# Reading a nanobody interface with the S1 domain of ribonuclease R

One arginine on a strand of the target meets the starting nanobody with both its backbone and its charged side chain. It lies among exposed hydrophobic residues and aspartates on the S1 motif domain of Escherichia coli ribonuclease R, an RNA-degrading enzyme. No experiment stands behind the structures or binding outcomes here; all are predictions.

Target sequence: GNVFKGVISSVTGFGFFVRLDDLFIDGLVHVSSLDNDYYRFDQVGQRLMGESSGQTYRLGDRVEVRVEAVNMDERKIDFSLI

Starting nanobody: DVQLVESGGGLVQAGGSLRLSCAASGFTFSKSIMYWGRQAPGKGREWVSFINSSGSSMAYASSVKGRFTISRDNAKNTLYLQMNNLKPEDTALYYCAKLDVKGYELDISWGQGTQVTVSS

Predicted complex (target, then binder):
């Protein structure tokens, strides 16, 4: 439940946005929720890179996410990566 | 003007069920993402569920997943929340809302709410 497929639509230093296939909405996977590595933003490559693992998240990647919260005060949707 | 009118609230025993309705007008309901939220006394607003325009995809807060089911009838411009196995902690004013996405932000239009009270 609450797991959706989507595509990374934007990458920033604080995380990446995912556009869901079925809902056509964007939500944020915050870099702090990527708890198994330290992720560095590569502005030229438009990606986040894990320093230990070499894992990358870049514009156009397909991912699965869980909807964690709809934050009404901040007017945003929070995702976590599956 | 967006108008959202909730109904179906009331007093119910723990373990019971209620079905909430939200009658929508003033916008194209069939093209809108719809949402249920709630607010218990002395607490901030909490999301409950949202559903895409076609009714094919939905998400639920962890506190209600498996017990509540969001649905919609686009021919009747009506949003529903089926609430089963109700608990005292589900006591709240339940609001329906229309969500608009403007880039990475939400623009939210709210109804006035319907009270649900779950007795132990």
């Amino acid at each position: 439940g609450n797991v959706f497929k989507g595509v990374i639509s934007s990458v920033t230093g604080f995380g990446f946005f995912v556009r869901l296939d079925d809902l056509f909405i964007d939500g944020l996977v915050h870099v702090s929720s990527l708890d198994n590595d330290y992720y560095r933003f590569d502005q030229v490559g438009q990606r986040l890179m894990g320093e230990s693992s070499g894992q990358t998240y870049r514009l156009g990647d397909r991912v699965e996410v869980r909807v964690e919260a709809v934050n009404m005060d901040e007017r945003k949707i929070d995702f976590s990566l599956i | 003007d967006v108008q959202l009118v909730e109904s179906g609230g009331g007093l119910v025993q723990a373990g019971g069920s209620l079905r909430l309705s939200c009658a929508a007008s003033g916008f194209t309901f069939s093209k809108s993402i719809m949402y249920w939220g709630r607010q218990a006394p002395g607490k901030g607003r909490e999301w409950v569920s949202f559903i895409n325009s076609s009714g094919s995809s939905m998400a639920y807060a962890s506190s209600v997943k498996g017990r509540f089911t969001i649905s919609r009838d686009n021919a009747k411009n009506t949003l529903y929340l089926q609430m089963n196995n109700l608990k005292p902690e589900d006591t709240a004013l339940y609001y329906c809302a229309k969500l608009d996405v403007k880039g990475y932000e939400l623009d939210i239009s709210w109804g006035q709410g319907t009270q649900v009270t779950v007795s132990s």

Numbering runs sequentially along each chain rather than by an antibody scheme, and the CDRs are the nanobody's variable loops. Every swap is in the binder. Each variant is made from the running best, initially the starting nanobody.

## L106→E

Per the model, binding after L106→E moves sharply downward relative to the running best. In CDR3, L106 rests against target R75, K76 and I77, and its backbone hydrogen-bonds to that of R75. The glutamate variant cannot be placed reliably, but a likely problem is the cost of burying a charge where leucine offers a hydrocarbon surface.

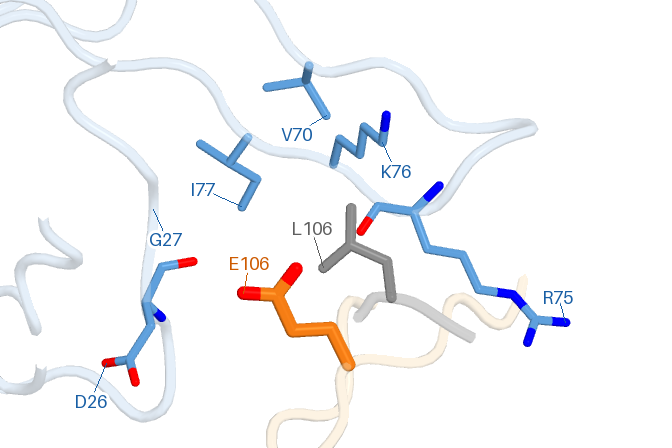
L106→E, with the old side chain in gray, the new one in orange, and target residues including R75, K76 and I77 in blue. Each close-up shows one of several predicted models, with close polar atoms joined by dashes; some don't hold up in repeat predictions, and the text doesn't count them.

## F50→W and S57→Q

The predicted effect of F50→W with S57→Q on binding is a reduction. In CDR2, F50 covers target L23, I25, V67 and V70, while S57 hydrogen-bonds to target D22. No dependable structure emerges. Tryptophan may crowd the hydrophobic patch, though either swap could be responsible.

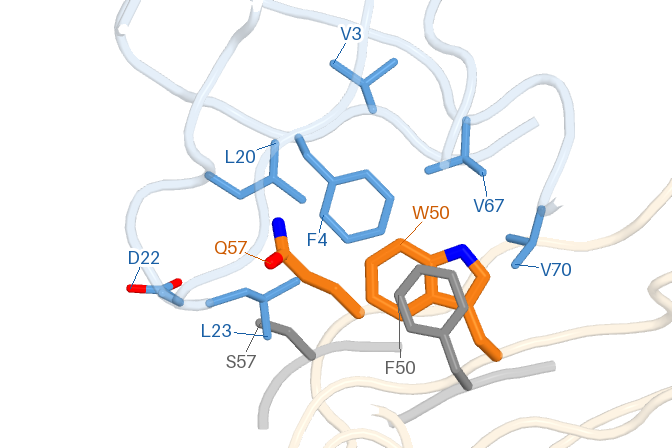
F50→W and S57→Q near target D22, L23, V67 and V70.

## S57→N

S57→N seems to leave predicted affinity intact. The serine's hydrogen bond to target D22 gives way to asparagine lying against target F4, apparently an even trade. The running best keeps serine.

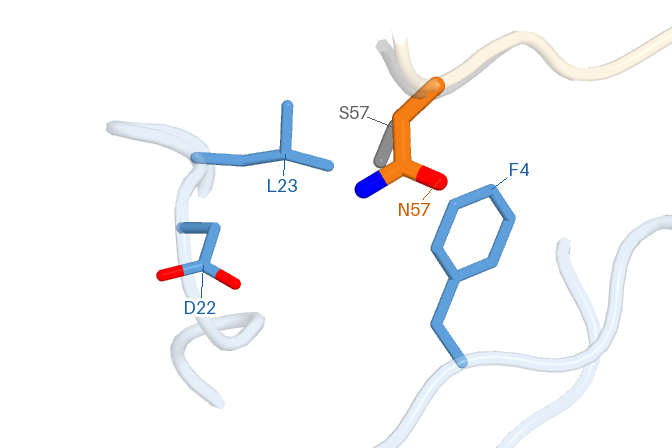
S57→N beside target F4, D22 and L23.

## V101→L

Per the model, V101→L moves binding neither up nor down. In CDR3, valine touches target I25, and the longer leucine also reaches D26. Extra reach alone appears to buy little, and valine stays.

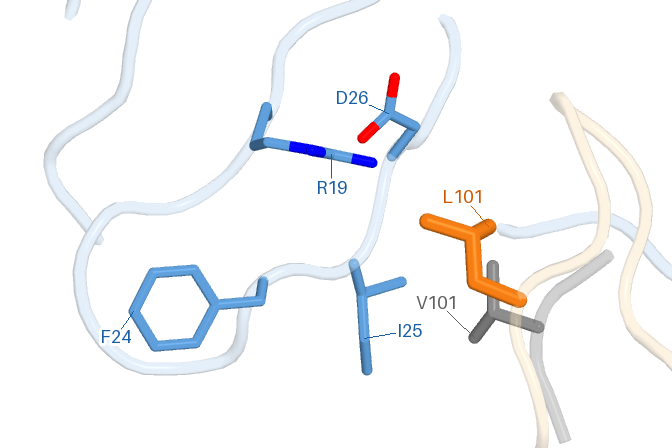
V101→L with target I25 and D26.

## L106→A and I108→E

Judged against the running best, the computed effect of L106→A with I108→E is a large reduction in binding. Alanine lacks most of the side chain that meets target R75, K76 and I77, and glutamate puts a charge where I108, also in CDR3, leans on target M72. With no trustworthy pose, lost hydrophobic contact is only a plausible explanation.

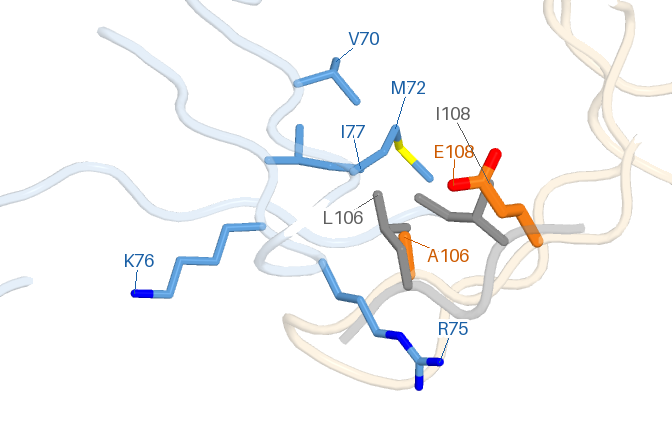
L106→A and I108→E near target M72, R75, K76 and I77.

## L106→G and I108→E

L106→G with I108→E seems to diminish predicted affinity greatly, and the binder's placement is again uncertain. Glycine removes the side chain and may loosen the backbone that pairs with target R75. Since I108→E accompanies both alanine and glycine, neither variant isolates the cost of shrinking position 106.

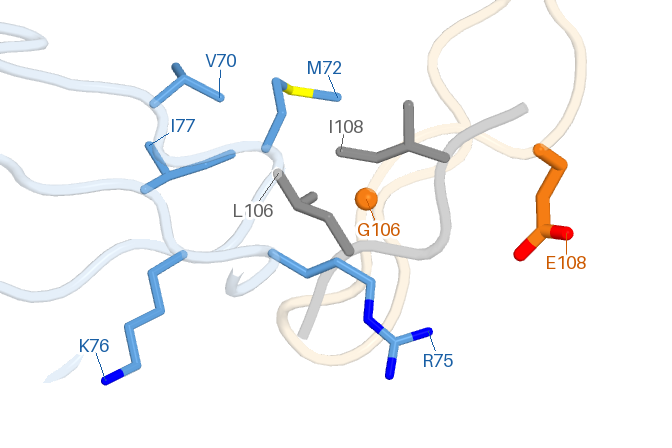
L106→G and I108→E near target M72, R75, K76 and I77.

## M58→G and Y104→K

Modelled binding after M58→G with Y104→K stays about level, and neither swap is kept. Position 58, in CDR2, only grazes target N2 and F4 before and after. In CDR3, Y104 lies against target S10, F17 and D26; lysine retains F17 and D26, perhaps because its long hydrocarbon stem partly replaces the ring. Elsewhere, binder I33 gains target L23 and binder A59 gains target N2, while S57 loses its bond to target D22.

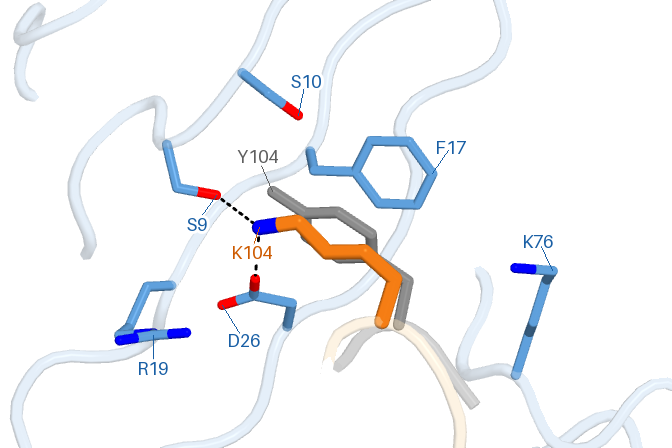
Y104→K with target S10, F17 and D26.

## Y35→W

The effect of Y35→W on predicted binding is a reduction. This CDR1 tyrosine sits against target V70 and M72. The larger tryptophan may not fit there, although no reliable structure is available to confirm it.

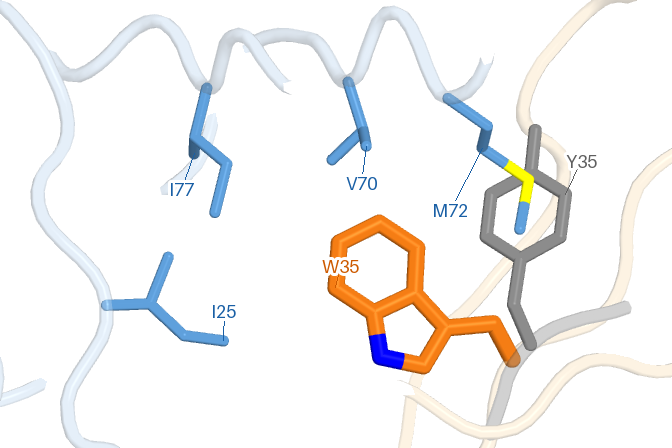
Y35→W near target I25, V70, M72 and I77.

## Y35→W and S57→D

Y35→W with S57→D seems to diminish computed affinity severely. The drop exceeds that for Y35→W alone, suggesting that aspartate adds its own penalty. The pose is unresolved, but repulsion is a reasonable guess, since an acid replaces the serine that hydrogen-bonds to acidic target D22.

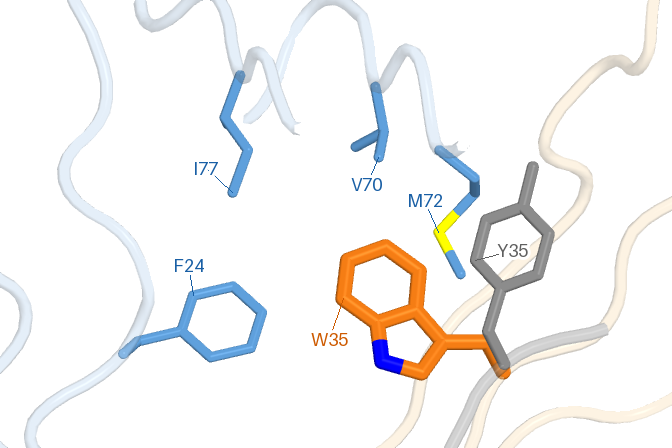
Y35→W near target F24, V70, M72 and I77.

## V101→E

Per the model, binding after V101→E moves far upward, and this variant becomes the running best. Glutamate keeps valine's contact with target I25, extends to D26 and hydrogen-bonds to the D26 backbone. Leucine reaches the same residues without benefit, so the hydrogen bond may be the difference, apparently outweighing the closeness of like charges.

The surroundings adjust too, and may contribute. Binder Y104 bonds to the target S9 backbone, and binder I33 and L106 gain target L23 and I25, respectively. Binder F50 loses target I25, and S57 its bond to target D22.

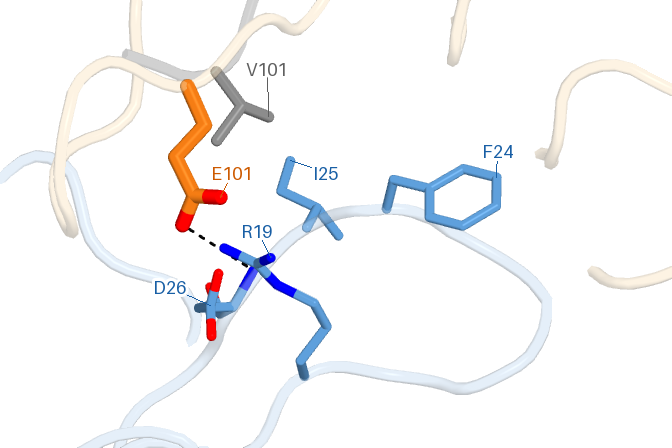
V101→E beside target R19, I25 and D26.

## L106→W

Against the new running best, the predicted effect of L106→W is a large reduction in binding. Tryptophan exchanges target I25 and K76 for V70 and M72. A hydrogen bond to target R75 remains, but the backbone-to-backbone pairing goes, as does the bond from E101 to target D26. The bulky ring probably displaces CDR3, and a new salt bridge from binder R45 to target D73 does not compensate.

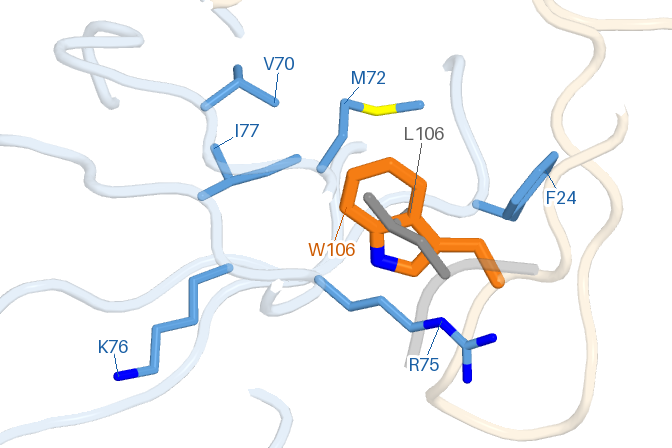
L106→W, with the old binder laid onto the new pose, near target V70, M72, R75 and I77.

## D100→V and Y104→S

D100→V with Y104→S seems to diminish modelled affinity greatly. In CDR3, D100 merely brushes target I25, whereas Y104 engages target S9, S10, F17 and D26. Neither replacement holds a lasting contact, and binder E101 lets go of target I25 and D26. Losing the ring is a tempting explanation, but D100 could also help shape the loop.

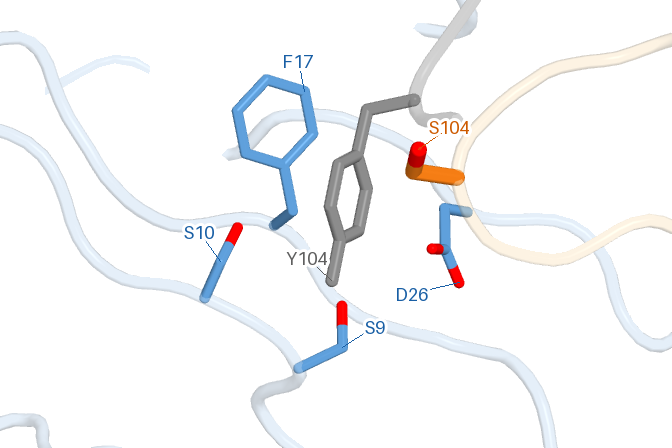
Y104→S with target S9, S10, F17 and D26.

## Y35→M and N52→W

Computed binding moves upward after Y35→M with N52→W, making this the running best. In CDR2, N52 touches only target L23; tryptophan spreads over F4, L20, L23 and I25 and hydrogen-bonds to the L23 backbone. Binder M35 only skims target V70 and M72, where tyrosine sat closely. The wider hydrophobic coverage may help, but the swaps arrive together and neither can take the credit.

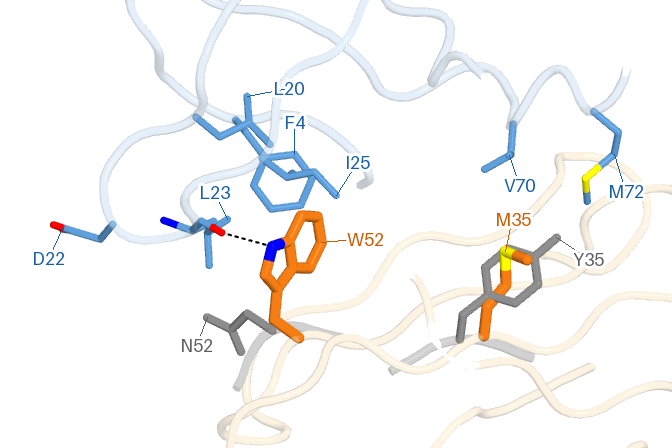
N52→W and Y35→M near target F4, L20, L23, V70 and M72.

## W52→N and S57→R

The predicted effect of W52→N with S57→R is an improvement in binding, and both carry forward. Back as asparagine, position 52 gives up its broad coverage but touches target L23 and bonds to the D22 backbone. Where S57 hardly reaches target F4 and L23, arginine lies against F4, bonds to the V3 backbone and forms a salt bridge with D22. Its long stem and positive tip plausibly suit this aromatic and acidic corner, though it is not tested alone.

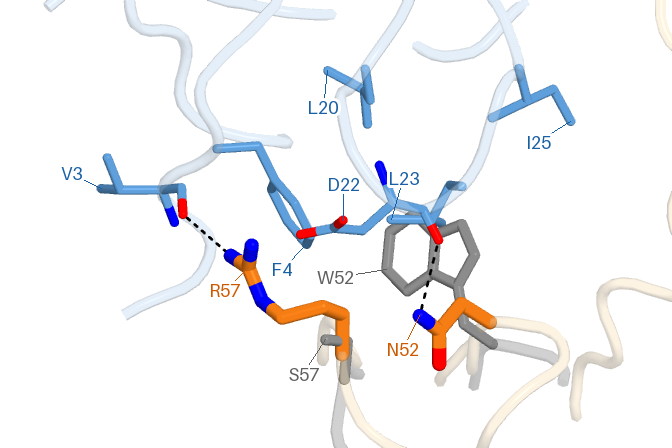
W52→N and S57→R with target V3, F4, D22 and L23.

## F50→V

F50→V seems to diminish predicted affinity. In the running best, the phenylalanine spans target L23, V67, V70 and I77, while valine makes no persistent contact. Valine is hydrophobic too, but probably too short to reach the patch.

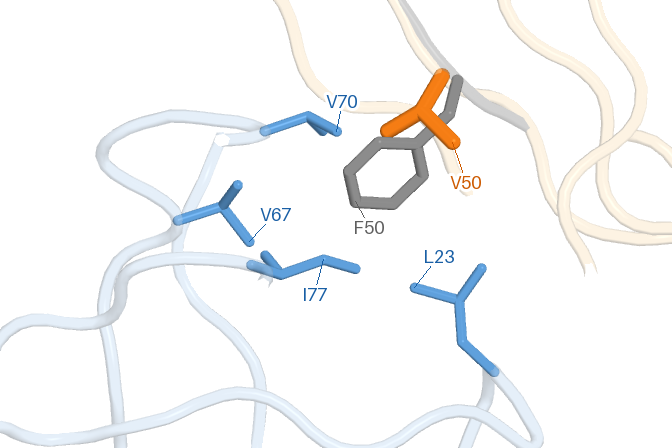
F50→V facing target L23, V67, V70 and I77.

## N52→R

Per the model, N52→R moves binding downward. Arginine keeps contact with target L23 and replaces the hydrogen bond to the D22 backbone with a salt bridge to its side chain. However, binder R57 loses its own bridge to that aspartate, and F50 loses target L23. The arginines may be competing for one partner.

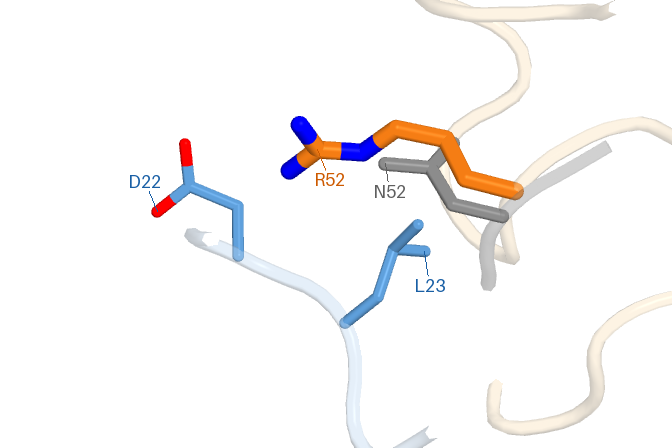
N52→R beside target D22 and L23.

## R57→H and E101→K

The computed effect of R57→H with E101→K is a reduction in binding. Histidine stays against target F4 but lacks the bonds to V3 and D22. Lysine forms a salt bridge with target D26, giving up glutamate's snug fit and its bond to the backbone. Matching the charge is not enough to rescue this pair, though each swap's share is unknown.

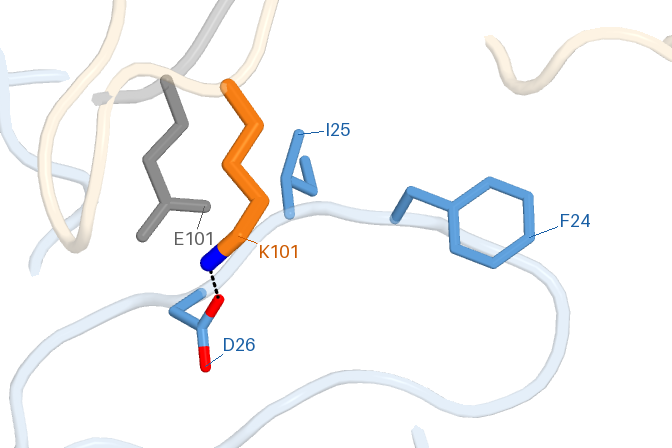
E101→K near target F24, I25 and D26.

## R57→W and E105→Y

R57→W with E105→Y seems to diminish predicted affinity sharply. Tryptophan covers target F4, L20 and L23 but forfeits the bonds to V3 and D22. In CDR3, E105 forms a salt bridge with target R75, whereas tyrosine only grazes that region. Losing these polar links probably outweighs the gains, which include a bridge from binder E101 to target R19. Neither swap is kept.

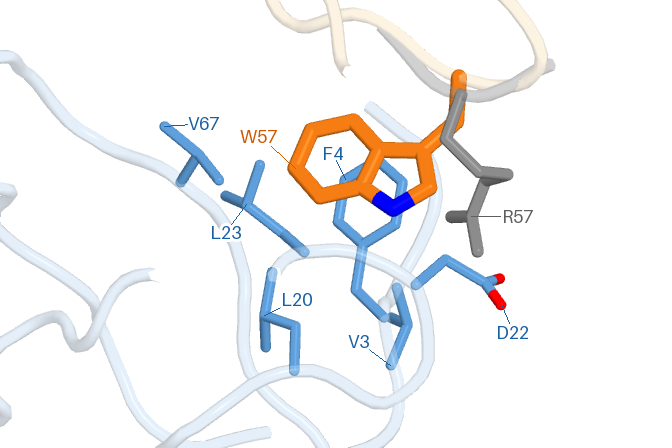
R57→W near target F4, L20, D22 and L23.

## The resulting nanobody

The overall best sequence: DVQLVESGGGLVQAGGSLRLSCAASGFTFSKSIMMWGRQAPGKGREWVSFINSSGSRMAYASSVKGRFTISRDNAKNTLYLQMNNLKPEDTALYYCAKLDEKGYELDISWGQGTQVTVSS

It carries Y35→M, S57→R and V101→E. Its interface is modelled with confidence, and its predicted binding is far better than that of the start.

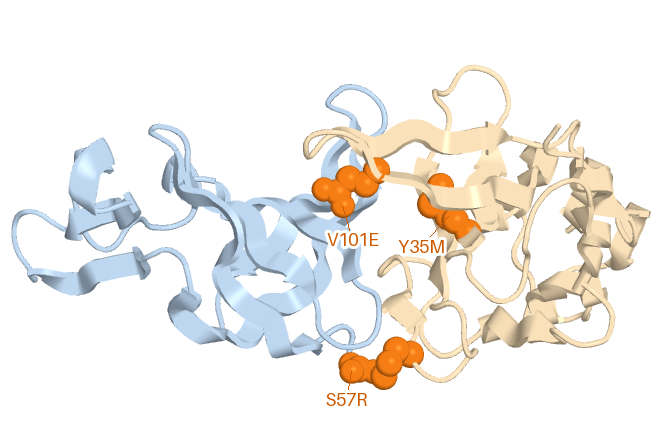
The whole final complex, with the target in pale blue, the binder in pale orange and side chains that differ from the start as orange spheres.

## What this target wants from a binder

The predictions favor well-fitted hydrophobic side chains at the centre. Binder F50 and framework W47 together cover target L23, V67, A69, V70 and I77, while M35 and framework W110 meet target M72. Leucine at binder position 106 lies along target R75 to I77 with its backbone paired to R75.

Around that centre, they favor long polar side chains that reach the target backbone: glutamate at 101 for target D26, and arginine at 57, alongside asparagine at 52, for target V3 and D22. Position 104 appears to need enough length to reach target F17, as tyrosine and lysine do, and binder E105 offers a countercharge to target R75.

They disfavor tryptophan at 35 or 106, an acid at 106 and probably at 57, valine at 50, and a second arginine at 52. Variants that shrink 106 while charging 108 also fare badly. Near the target's aspartates, charge alone is a poor guide to predicted binding, so judge each swap by the backbone bonds it makes and the neighbouring contacts it preserves.